# Reshaping a nanobody's interface with a MAM domain protein

The starting design was a 120-residue nanobody seated against a site made mostly of strands on MAM domain-containing protein 2-like isoform X1, from Amniota.

Target sequence: MYIEASNMIYGQKAQLISRLLRKTFGHQCLIFFYHMYGSGTGLLNVYLKKHGAKKETLIWRRRGEQSISWLRGLIEYTCDKSHQIIFEAMRGISIRSDIAIDDISFQRGPCKEMEETTLQSSGYSADFNEIEY

Starting nanobody: EVQLAESGGGLVEPGGSLRLSCAASGRTFSSYSMGWGRQAPGKQRELVATINRDGRTSYVDSVKGRFTISRDNAKNTVYLQMNSLKPEDTAVYYCNAKRLSFFPKPEESWGQGTQVTVSS

The two are predicted to dock like this:
């Protein structure tokens, strides 16, 4: 009987990468909603990659089960160059767990000014392509 | 996967109203962006109303002010209230569910459709 280790290797990753964004003018708030639920849920990372840089910078991370409900993610950042935002999910050990995002948007200013006032979005943001595996 | 079943279509006179329902089963309904599309004979299917998981709505101009999408997460149901119906609204109406998900992969599902006919 074959002894397999497939329950140890669900490190598949997927990325959602923005188009090239202009440098910020002061603070910028990246707003999104995410769902990470189920035992064995992996990682959700957000990176900032300056244009021309060799490596991206991790600016936000959540690991494992977060909530049965959708949660709002807020990232206040600055960037003095053109850049891309990269959402990266790394699959955990359970195929039944979820890693999902929705309603991605950017607003100028600090995230503190982001009240419960509605952000209009459906599905993918216009600034993002399809998920790459 | 999510399975979608539409109901509530029928024949109605111009100016009339109909309410469509879509029952969803399978994965957690509350994590989907829901919508209604329609396809008239000889035309491509078009999405006419959407409602995301937290209740924000969007409409195409041709139905804005006349159609209202809503959802009931406790009943796993999405609705389309259609008022002031016009002959141009005649189409098969399809329920839509869409999820931007890394794992599992992104999914879009459509129901079987329900016929709406607006005619004198």
């Amino acid at each position: 009987m074959y002894i397999e280790a497939s329950n140890m290797i669900y490190g598949q990753k997927a990325q959602l990468i923005s188009r090239l964004l202009r440098k910020t003018f002061g603070h910028q708030c990246l707003i999104f909603f995410y769902h990470m639920y189920g035992s064995g849920t992996g990682l959700l990372n957000v990176y900032l990659k300056k244009h021309g840089a060799k490596k991206e910078t991790l600016i936000w991370r959540r690991r494992g089960e977060q909530s049965i409900s959708w949660l709002r993610g807020l990232i206040e950042y600055t960037c003095d160059k053109s850049h891309q935002i990269i959402f990266e999910a790394m699959r955990g050990i359970s195929i039944r767990s979820d890693i999902a995002i929705d309603d991605i948007s950017f607003q100028r200013g600090p995230c503190k000014e982001m009240e419960e006032t509605t952000l209009q979005s459906s599905g993918y943001s216009a600034d993002f392509n399809e998920i790459e595996y | 996967e999510v399975q979608l079943a539409e109901s509530g279509g029928g024949l109605v006179e111009p100016g009339g109203s109909l309410r469509l329902s879509c029952a969803a089963s399978g994965r957690t309904f509350s994590s989907y962006s829901m919508g209604w599309g329609r396809q008239a004979p000889g035309k491509q299917r078009e999405l006419v109303a959407t409602i995301n998981r937290d209740g924000r709505t969007s409409y195409v101009d041709s139905v804005k002010g006349r159609f209202t999408i809503s959802r009931d997460n406790a009943k796993n149901t999405v609705y389309l209230q259609m008022n002031s119906l016009k002959p141009e609204d005649t189409a098969v109406y399809y329920c839509n569910a869409k999820r931007l998900s890394f794992f599992p992969k992104p999914e879009e599902s459509w129901g079987q459709g329900t016929q709406v006919t607006v005619s004198s």

All structures and changes in binding described here came from computation, not experiment. Numbering runs sequentially along each chain rather than by an antibody scheme.

The nanobody's CDR3 loop formed backbone hydrogen bonds with target Ile99 and Ile101 and laid two rings, Phe102 and Phe103, against neighbouring strands. Its Arg27 and Arg99 made salt bridges with target Asp98, while CDR2 reached target Phe33, Trp70 and Asp103. Each new design mutated the parent, meaning the best nanobody so far.

## 1. Position 104

Mutating proline 104 to leucine in CDR3 was predicted to diminish binding. The proline had only grazed target Ser97 and Asp98, so lost contacts explain little. The mutant could not be placed reliably, perhaps because proline's rigid ring had helped shape the loop.

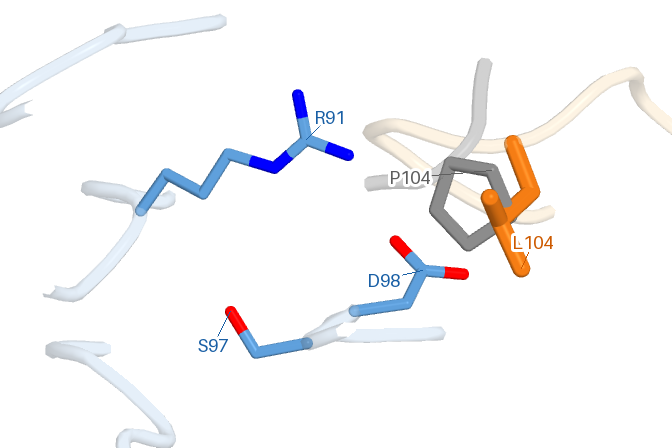
Proline 104 (gray) to leucine (orange), with target Arg91, Ser97 and Asp98 (blue). Throughout, dashed lines are the polar contacts of just the one model drawn; only those that persist from model to model count as bonds in the text.

## 2. Positions 53, 56 and 102

Together, arginine 53 to glutamate, arginine 56 to glutamine and phenylalanine 102 to tyrosine ranked far worse. In the parent, Arg53 lay against target Phe33 and Trp70, Arg56 paired with target Asp103, and Phe102 filled a largely nonpolar patch. No dependable pose emerged. A more negative CDR2 near an aspartate, or a hydroxyl in that patch, could have been responsible.

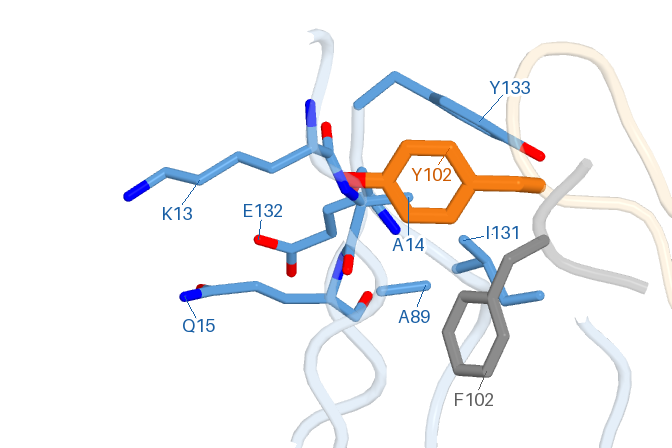
Phenylalanine 102 to tyrosine, overlaid on the parent's pose, with target Ala14, Ala89 and Tyr133.

## 3. Position 102

The design with phenylalanine 102 to leucine ranked worse. The ring had touched target Ala14, Leu16, Phe87, Ala89, Ile99 and Ile101, among others. Leucine's placement was uncertain, but being smaller and branched, it probably could not cover the same surface despite being hydrophobic.

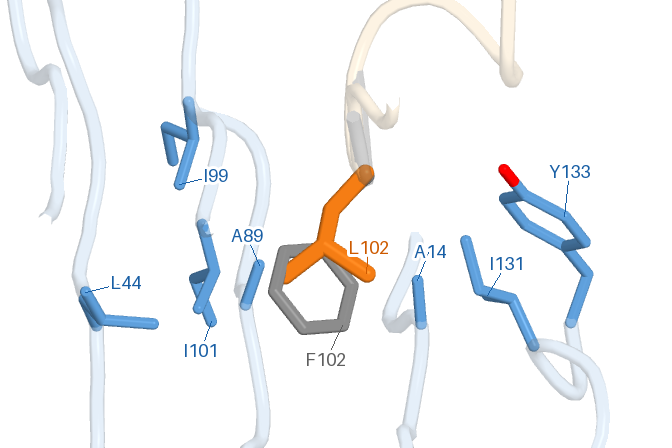
Phenylalanine 102 to leucine among target Ala14, Leu44, Ile99 and Ile101.

## 4. Positions 101, 102 and 106

Predicted binding diminished with serine 101 to tryptophan, phenylalanine 102 to leucine and proline 106 to glycine. Ser101 had hydrogen-bonded to the backbone of target Ile99, and Pro106 had rested on target Ile131 and Tyr133. The new arrangement was unresolved. Since Leu102 had already ranked worse alone, the other mutations could not be judged.

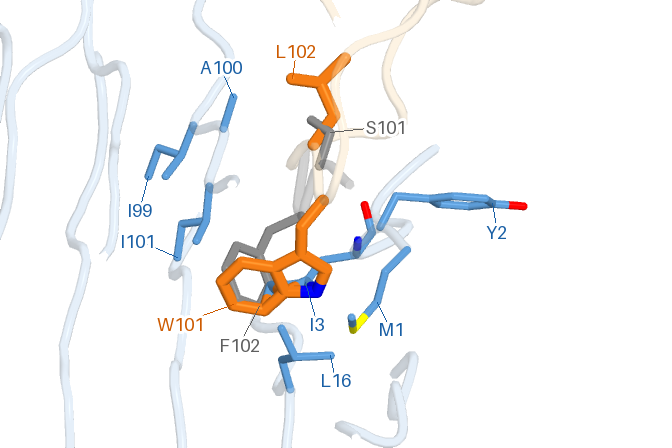
Serine 101 to tryptophan and phenylalanine 102 to leucine, with target Leu16, Ile99 and Ile101.

## 5. Position 53

Changing arginine 53 to lysine left the ranking about the same, and the parent was retained. Lysine kept the positive charge and the contact with target Trp70, but not that with Phe33. The nanobody's Ser31 also lost touch with Trp70, suggesting that neither lost contact contributed much.

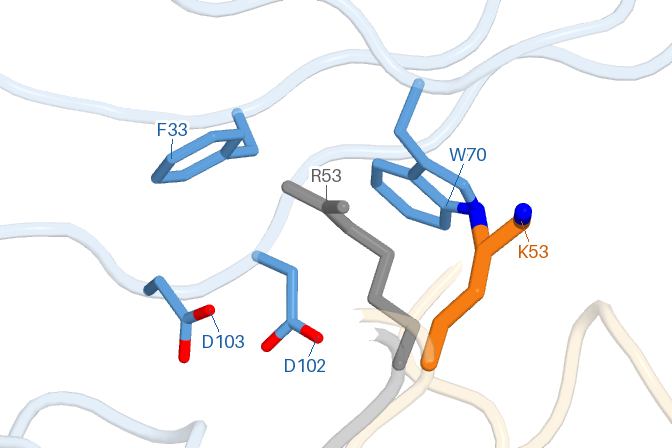
Arginine 53 to lysine beside target Phe33, Trp70, Asp102 and Asp103.

## 6. Positions 27, 57 and 103

A design combining arginine 27 to glutamine, threonine 57 to serine and phenylalanine 103 to aspartate ranked worse. Arg27 had paired with target Asp98, Thr57 had only brushed target Gln120, and Phe103 had covered a surface including target Gln12, Ala89 and Arg91. Losing either the salt bridge or the ring could explain the result, though there was no trustworthy pose to inspect.

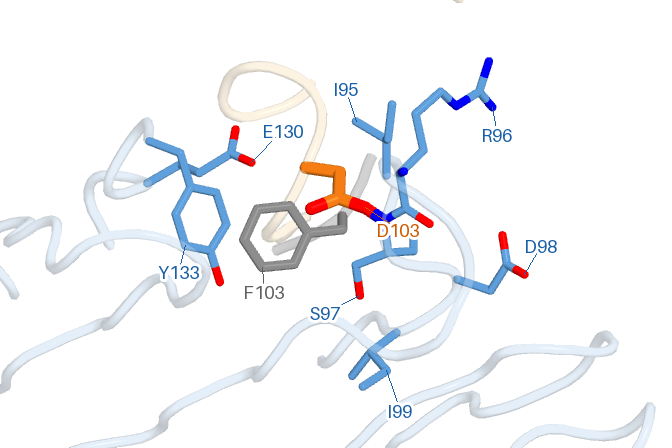
Phenylalanine 103 to aspartate, with target Arg96, Asp98, Ile99 and Tyr133.

## 7. Position 56

Arginine 56 to proline was predicted to diminish binding. Proline cannot reproduce arginine's salt bridge with target Asp103, and it also constrains the backbone. Either effect might explain why this design lacked a well-defined pose.

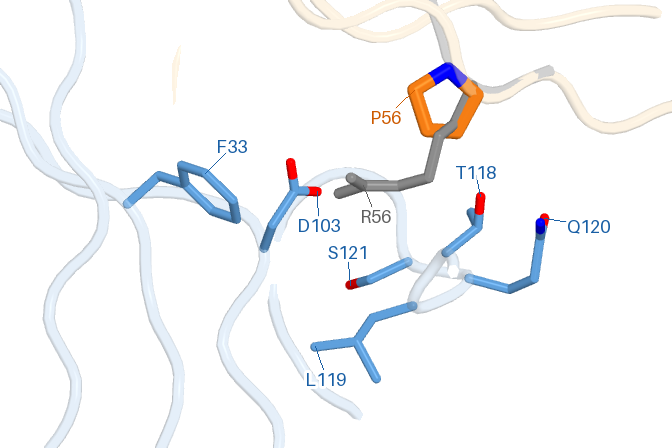
Arginine 56 to proline, overlaid on the parent's pose, with target Phe33, Asp103 and Gln120.

## 8. Positions 52, 53 and 103

Asparagine 52 to phenylalanine, arginine 53 to valine and phenylalanine 103 to tyrosine were together predicted to boost binding greatly. All three were carried forward in a new parent.

Where Asn52 had hydrogen-bonded to target Asp103, Phe52 lay against both Asp102 and Asp103. Val53 retained contact with target Trp70 and added packing and a backbone hydrogen bond to Asp102, while the nanobody's Asp54 took over contact with target Phe33. Tyr103 stayed against target Ala89 and Arg91 and gained a hydrogen bond to the backbone of Gln12, as its hydroxyl permits.

These gains apparently outweighed some lost packing and the approach of Asp54 to the similarly charged target Asp102. No single mutation could be credited.

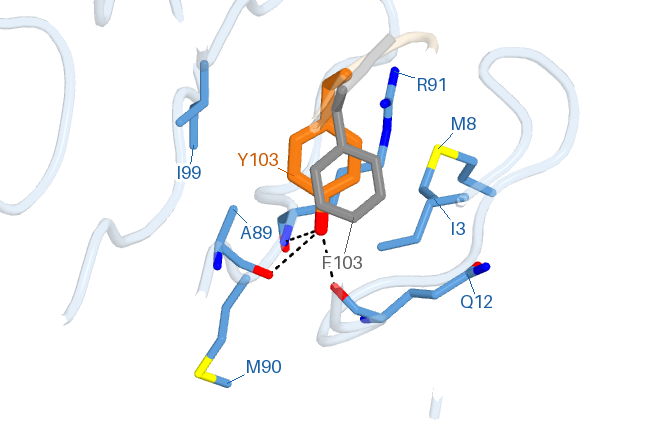
Phenylalanine 103 to tyrosine beside target Gln12, Ala89, Arg91 and Ile99.

## 9. Positions 52, 100 and 102

Against the new parent, phenylalanine 52 to aspartate, leucine 100 to tyrosine and phenylalanine 102 to leucine ranked far worse. Phe52 had faced target Asp102 and Asp103, which would probably repel another aspartate. Leu100 had leaned on target Ile101, where tyrosine might be too bulky, and Phe102's ring was lost again. Without a reliable pose, these remained guesses.

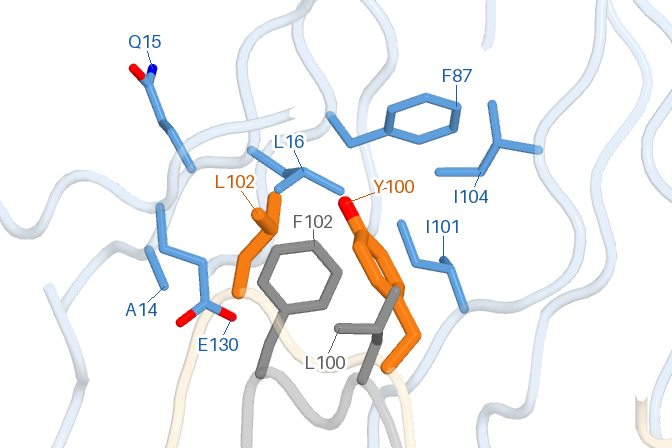
Leucine 100 to tyrosine and phenylalanine 102 to leucine, overlaid on the parent's pose, with target Leu16, Phe87 and Ile101.

## 10. Position 102

On its own, phenylalanine 102 to histidine sharply diminished predicted binding. Histidine's contacts could not be established, but its smaller, more polar ring presumably suited target Leu16, Phe87, Ile99 and Ile101 poorly. Taken with the leucine result, this suggested that both size and hydrophobicity mattered.

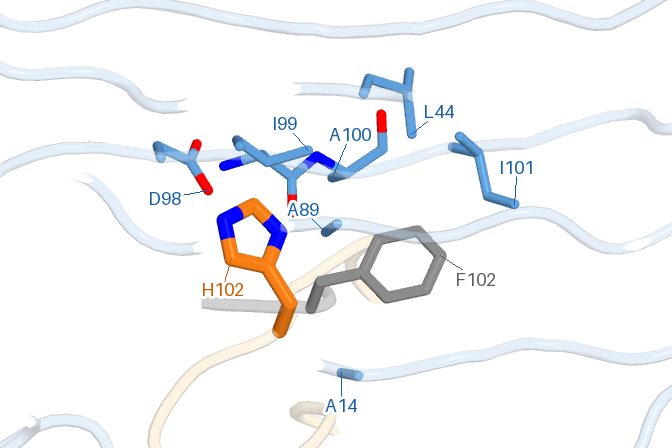
Phenylalanine 102 to histidine, overlaid on the parent's pose, with target Ala14, Ala89, Ile99 and Ile101.

## 11. Position 56

With arginine 56 to glutamine, the design ranked far worse. Arg56 had pressed against target Asp103 and formed a salt bridge with it. Glutamine can donate hydrogen bonds but is uncharged, so losing the ion pair was a likely cause, although the mutant's pose was uncertain.

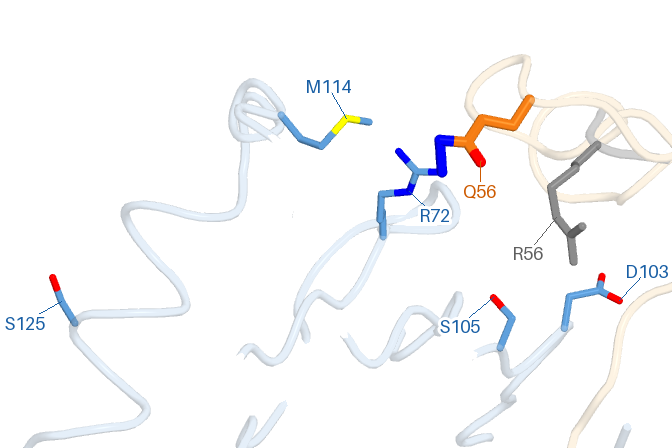
Arginine 56 to glutamine, with target Arg72, Asp103 and Ser105.

## 12. Position 56

Arginine 56 to leucine was predicted to diminish binding severely. Leucine offers a packing surface but no charge for target Asp103, and no convincing placement was found. Proline, glutamine and leucine differ widely, so their shared lack of arginine's long, positive side chain was the simplest explanation.

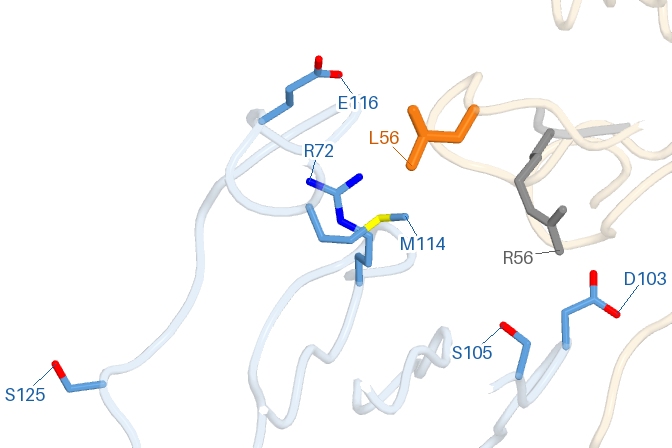
Arginine 56 to leucine, with target Arg72, Asp103 and Met114.

## 13. Position 103

Mutating tyrosine 103 to arginine gave a design that ranked far worse. Tyrosine had rested on target Ala89 and Arg91 while bonding to the Gln12 backbone. Arginine's position was unclear, but it lacked the aromatic ring and may have been repelled by target Arg91.

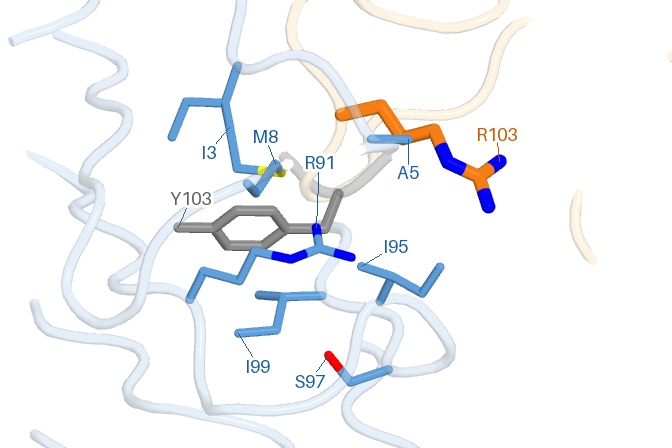
Tyrosine 103 to arginine, overlaid on the parent's pose, with target Met8, Arg91 and Ile99.

## 14. Position 103

Tyrosine 103 to valine greatly diminished predicted binding. Valine is short and has no hydroxyl to offer target Gln12, and the design found no settled pose. Because a neutral replacement also fared badly, losing tyrosine's ring and reach seemed a broader explanation than repulsion.

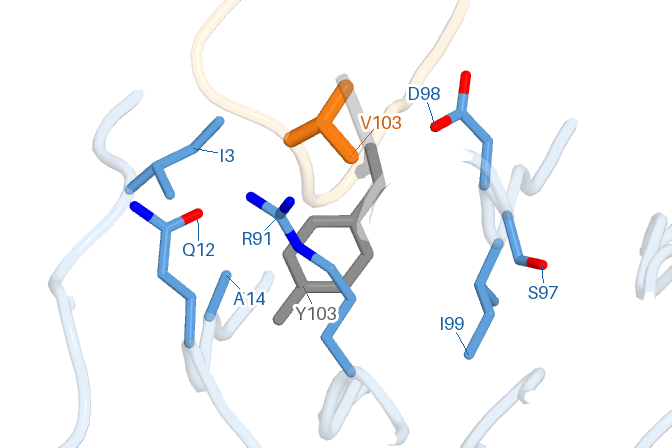
Tyrosine 103 to valine, with target Gln12, Ala14, Arg91 and Ile99.

## 15. Positions 100, 104 and 105

The combination of leucine 100 to glutamine, proline 104 to serine and lysine 105 to aspartate ranked far worse. Of the original residues, only Leu100 had a steady contact in the parent, through packing and backbone bonding with target Ile101. The mutant could not be positioned with confidence, and poorer nonpolar packing or a looser loop were both plausible causes.

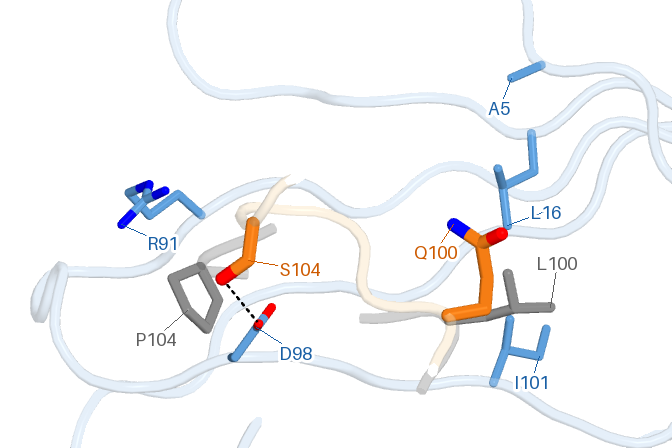
Leucine 100 to glutamine and proline 104 to serine, with target Leu16, Asp98 and Ile101.

## 16. Position 31

Serine 31 to leucine, in CDR1, was predicted to boost binding substantially, and this design became the parent. Serine had scarcely reached target Trp70, whereas leucine settled against target His35. Elsewhere, the backbone of the nanobody's Ser30 gained a hydrogen bond to Trp70, and its Tyr103 gained packing against target Gln12.

The larger nonpolar side chain probably filled unused space and improved the overall seating, even though the nanobody's Glu107 came near the similarly charged target Asp98.

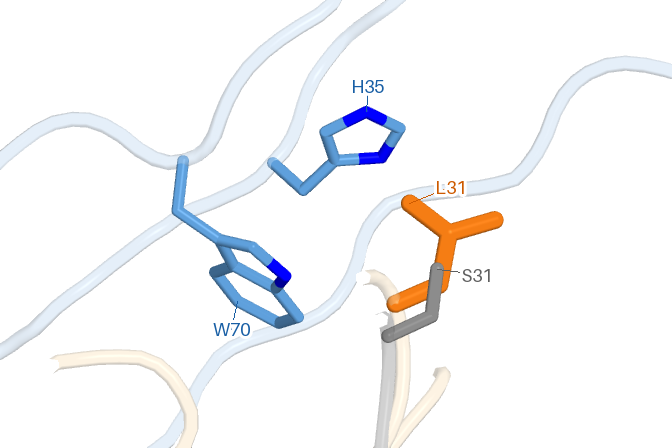
Serine 31 to leucine beside target His35 and Trp70.

## 17. Positions 31, 52 and 103

Reverting leucine 31 to serine, phenylalanine 52 to asparagine and tyrosine 103 to phenylalanine produced a design that ranked far worse. Ser31 touched target Trp70 instead of His35, and Asn52 bonded to target Asp103 but gave up Asp102. Phe103 still packed broadly, yet lacked tyrosine's hydrogen bonds to the target backbone at Gln12, Lys13 and Ala14. The backbone hydrogen bonds made by the nanobody's Ser30 and Val53 also vanished.

Val53 was the only mutation left from the earlier designs, so it evidently could not sustain the parent's rank alone.

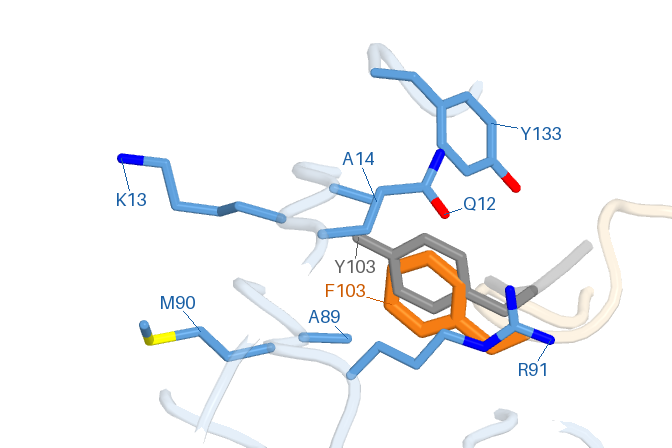
Tyrosine 103 to phenylalanine, with target Gln12, Lys13, Ala14 and Arg91.

## The resulting nanobody

Design 16 was the best overall. It carried Leu31, Phe52, Val53 and Tyr103, ranked far better than the start, and had a confidently predicted interface.

Final nanobody: EVQLAESGGGLVEPGGSLRLSCAASGRTFSLYSMGWGRQAPGKQRELVATIFVDGRTSYVDSVKGRFTISRDNAKNTVYLQMNSLKPEDTAVYYCNAKRLSFYPKPEESWGQGTQVTVSS

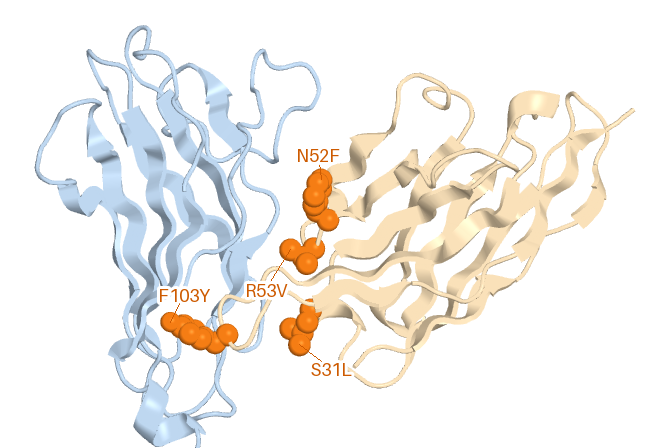
The whole final complex, with the target in pale blue, the nanobody in pale orange and side chains that differ from the start as orange spheres.

## What this target wants from a binder

The predictions favored a CDR3 that paired its backbone with target Ile99 and Ile101 and presented two aromatic rings. Nanobody position 102 did best with phenylalanine in the nonpolar patch. Position 103 suited tyrosine, which could both pack and hydrogen-bond to the target backbone, although its advantage over phenylalanine was never isolated.

In the other loops, the predictions favored arginine at 56, opposite target Asp103, and leucine at 31, against target His35. Phe52 and Val53 fitted around target Asp102, but their support came only from combined mutations, as did the case for keeping Leu100.

The modelled results argued against leucine or histidine at 102, arginine or valine at 103, uncharged residues at 56, and leucine in place of Pro104. More tentatively, they discouraged adding acidic side chains to CDR2, which already faced the target's Asp102 and Asp103.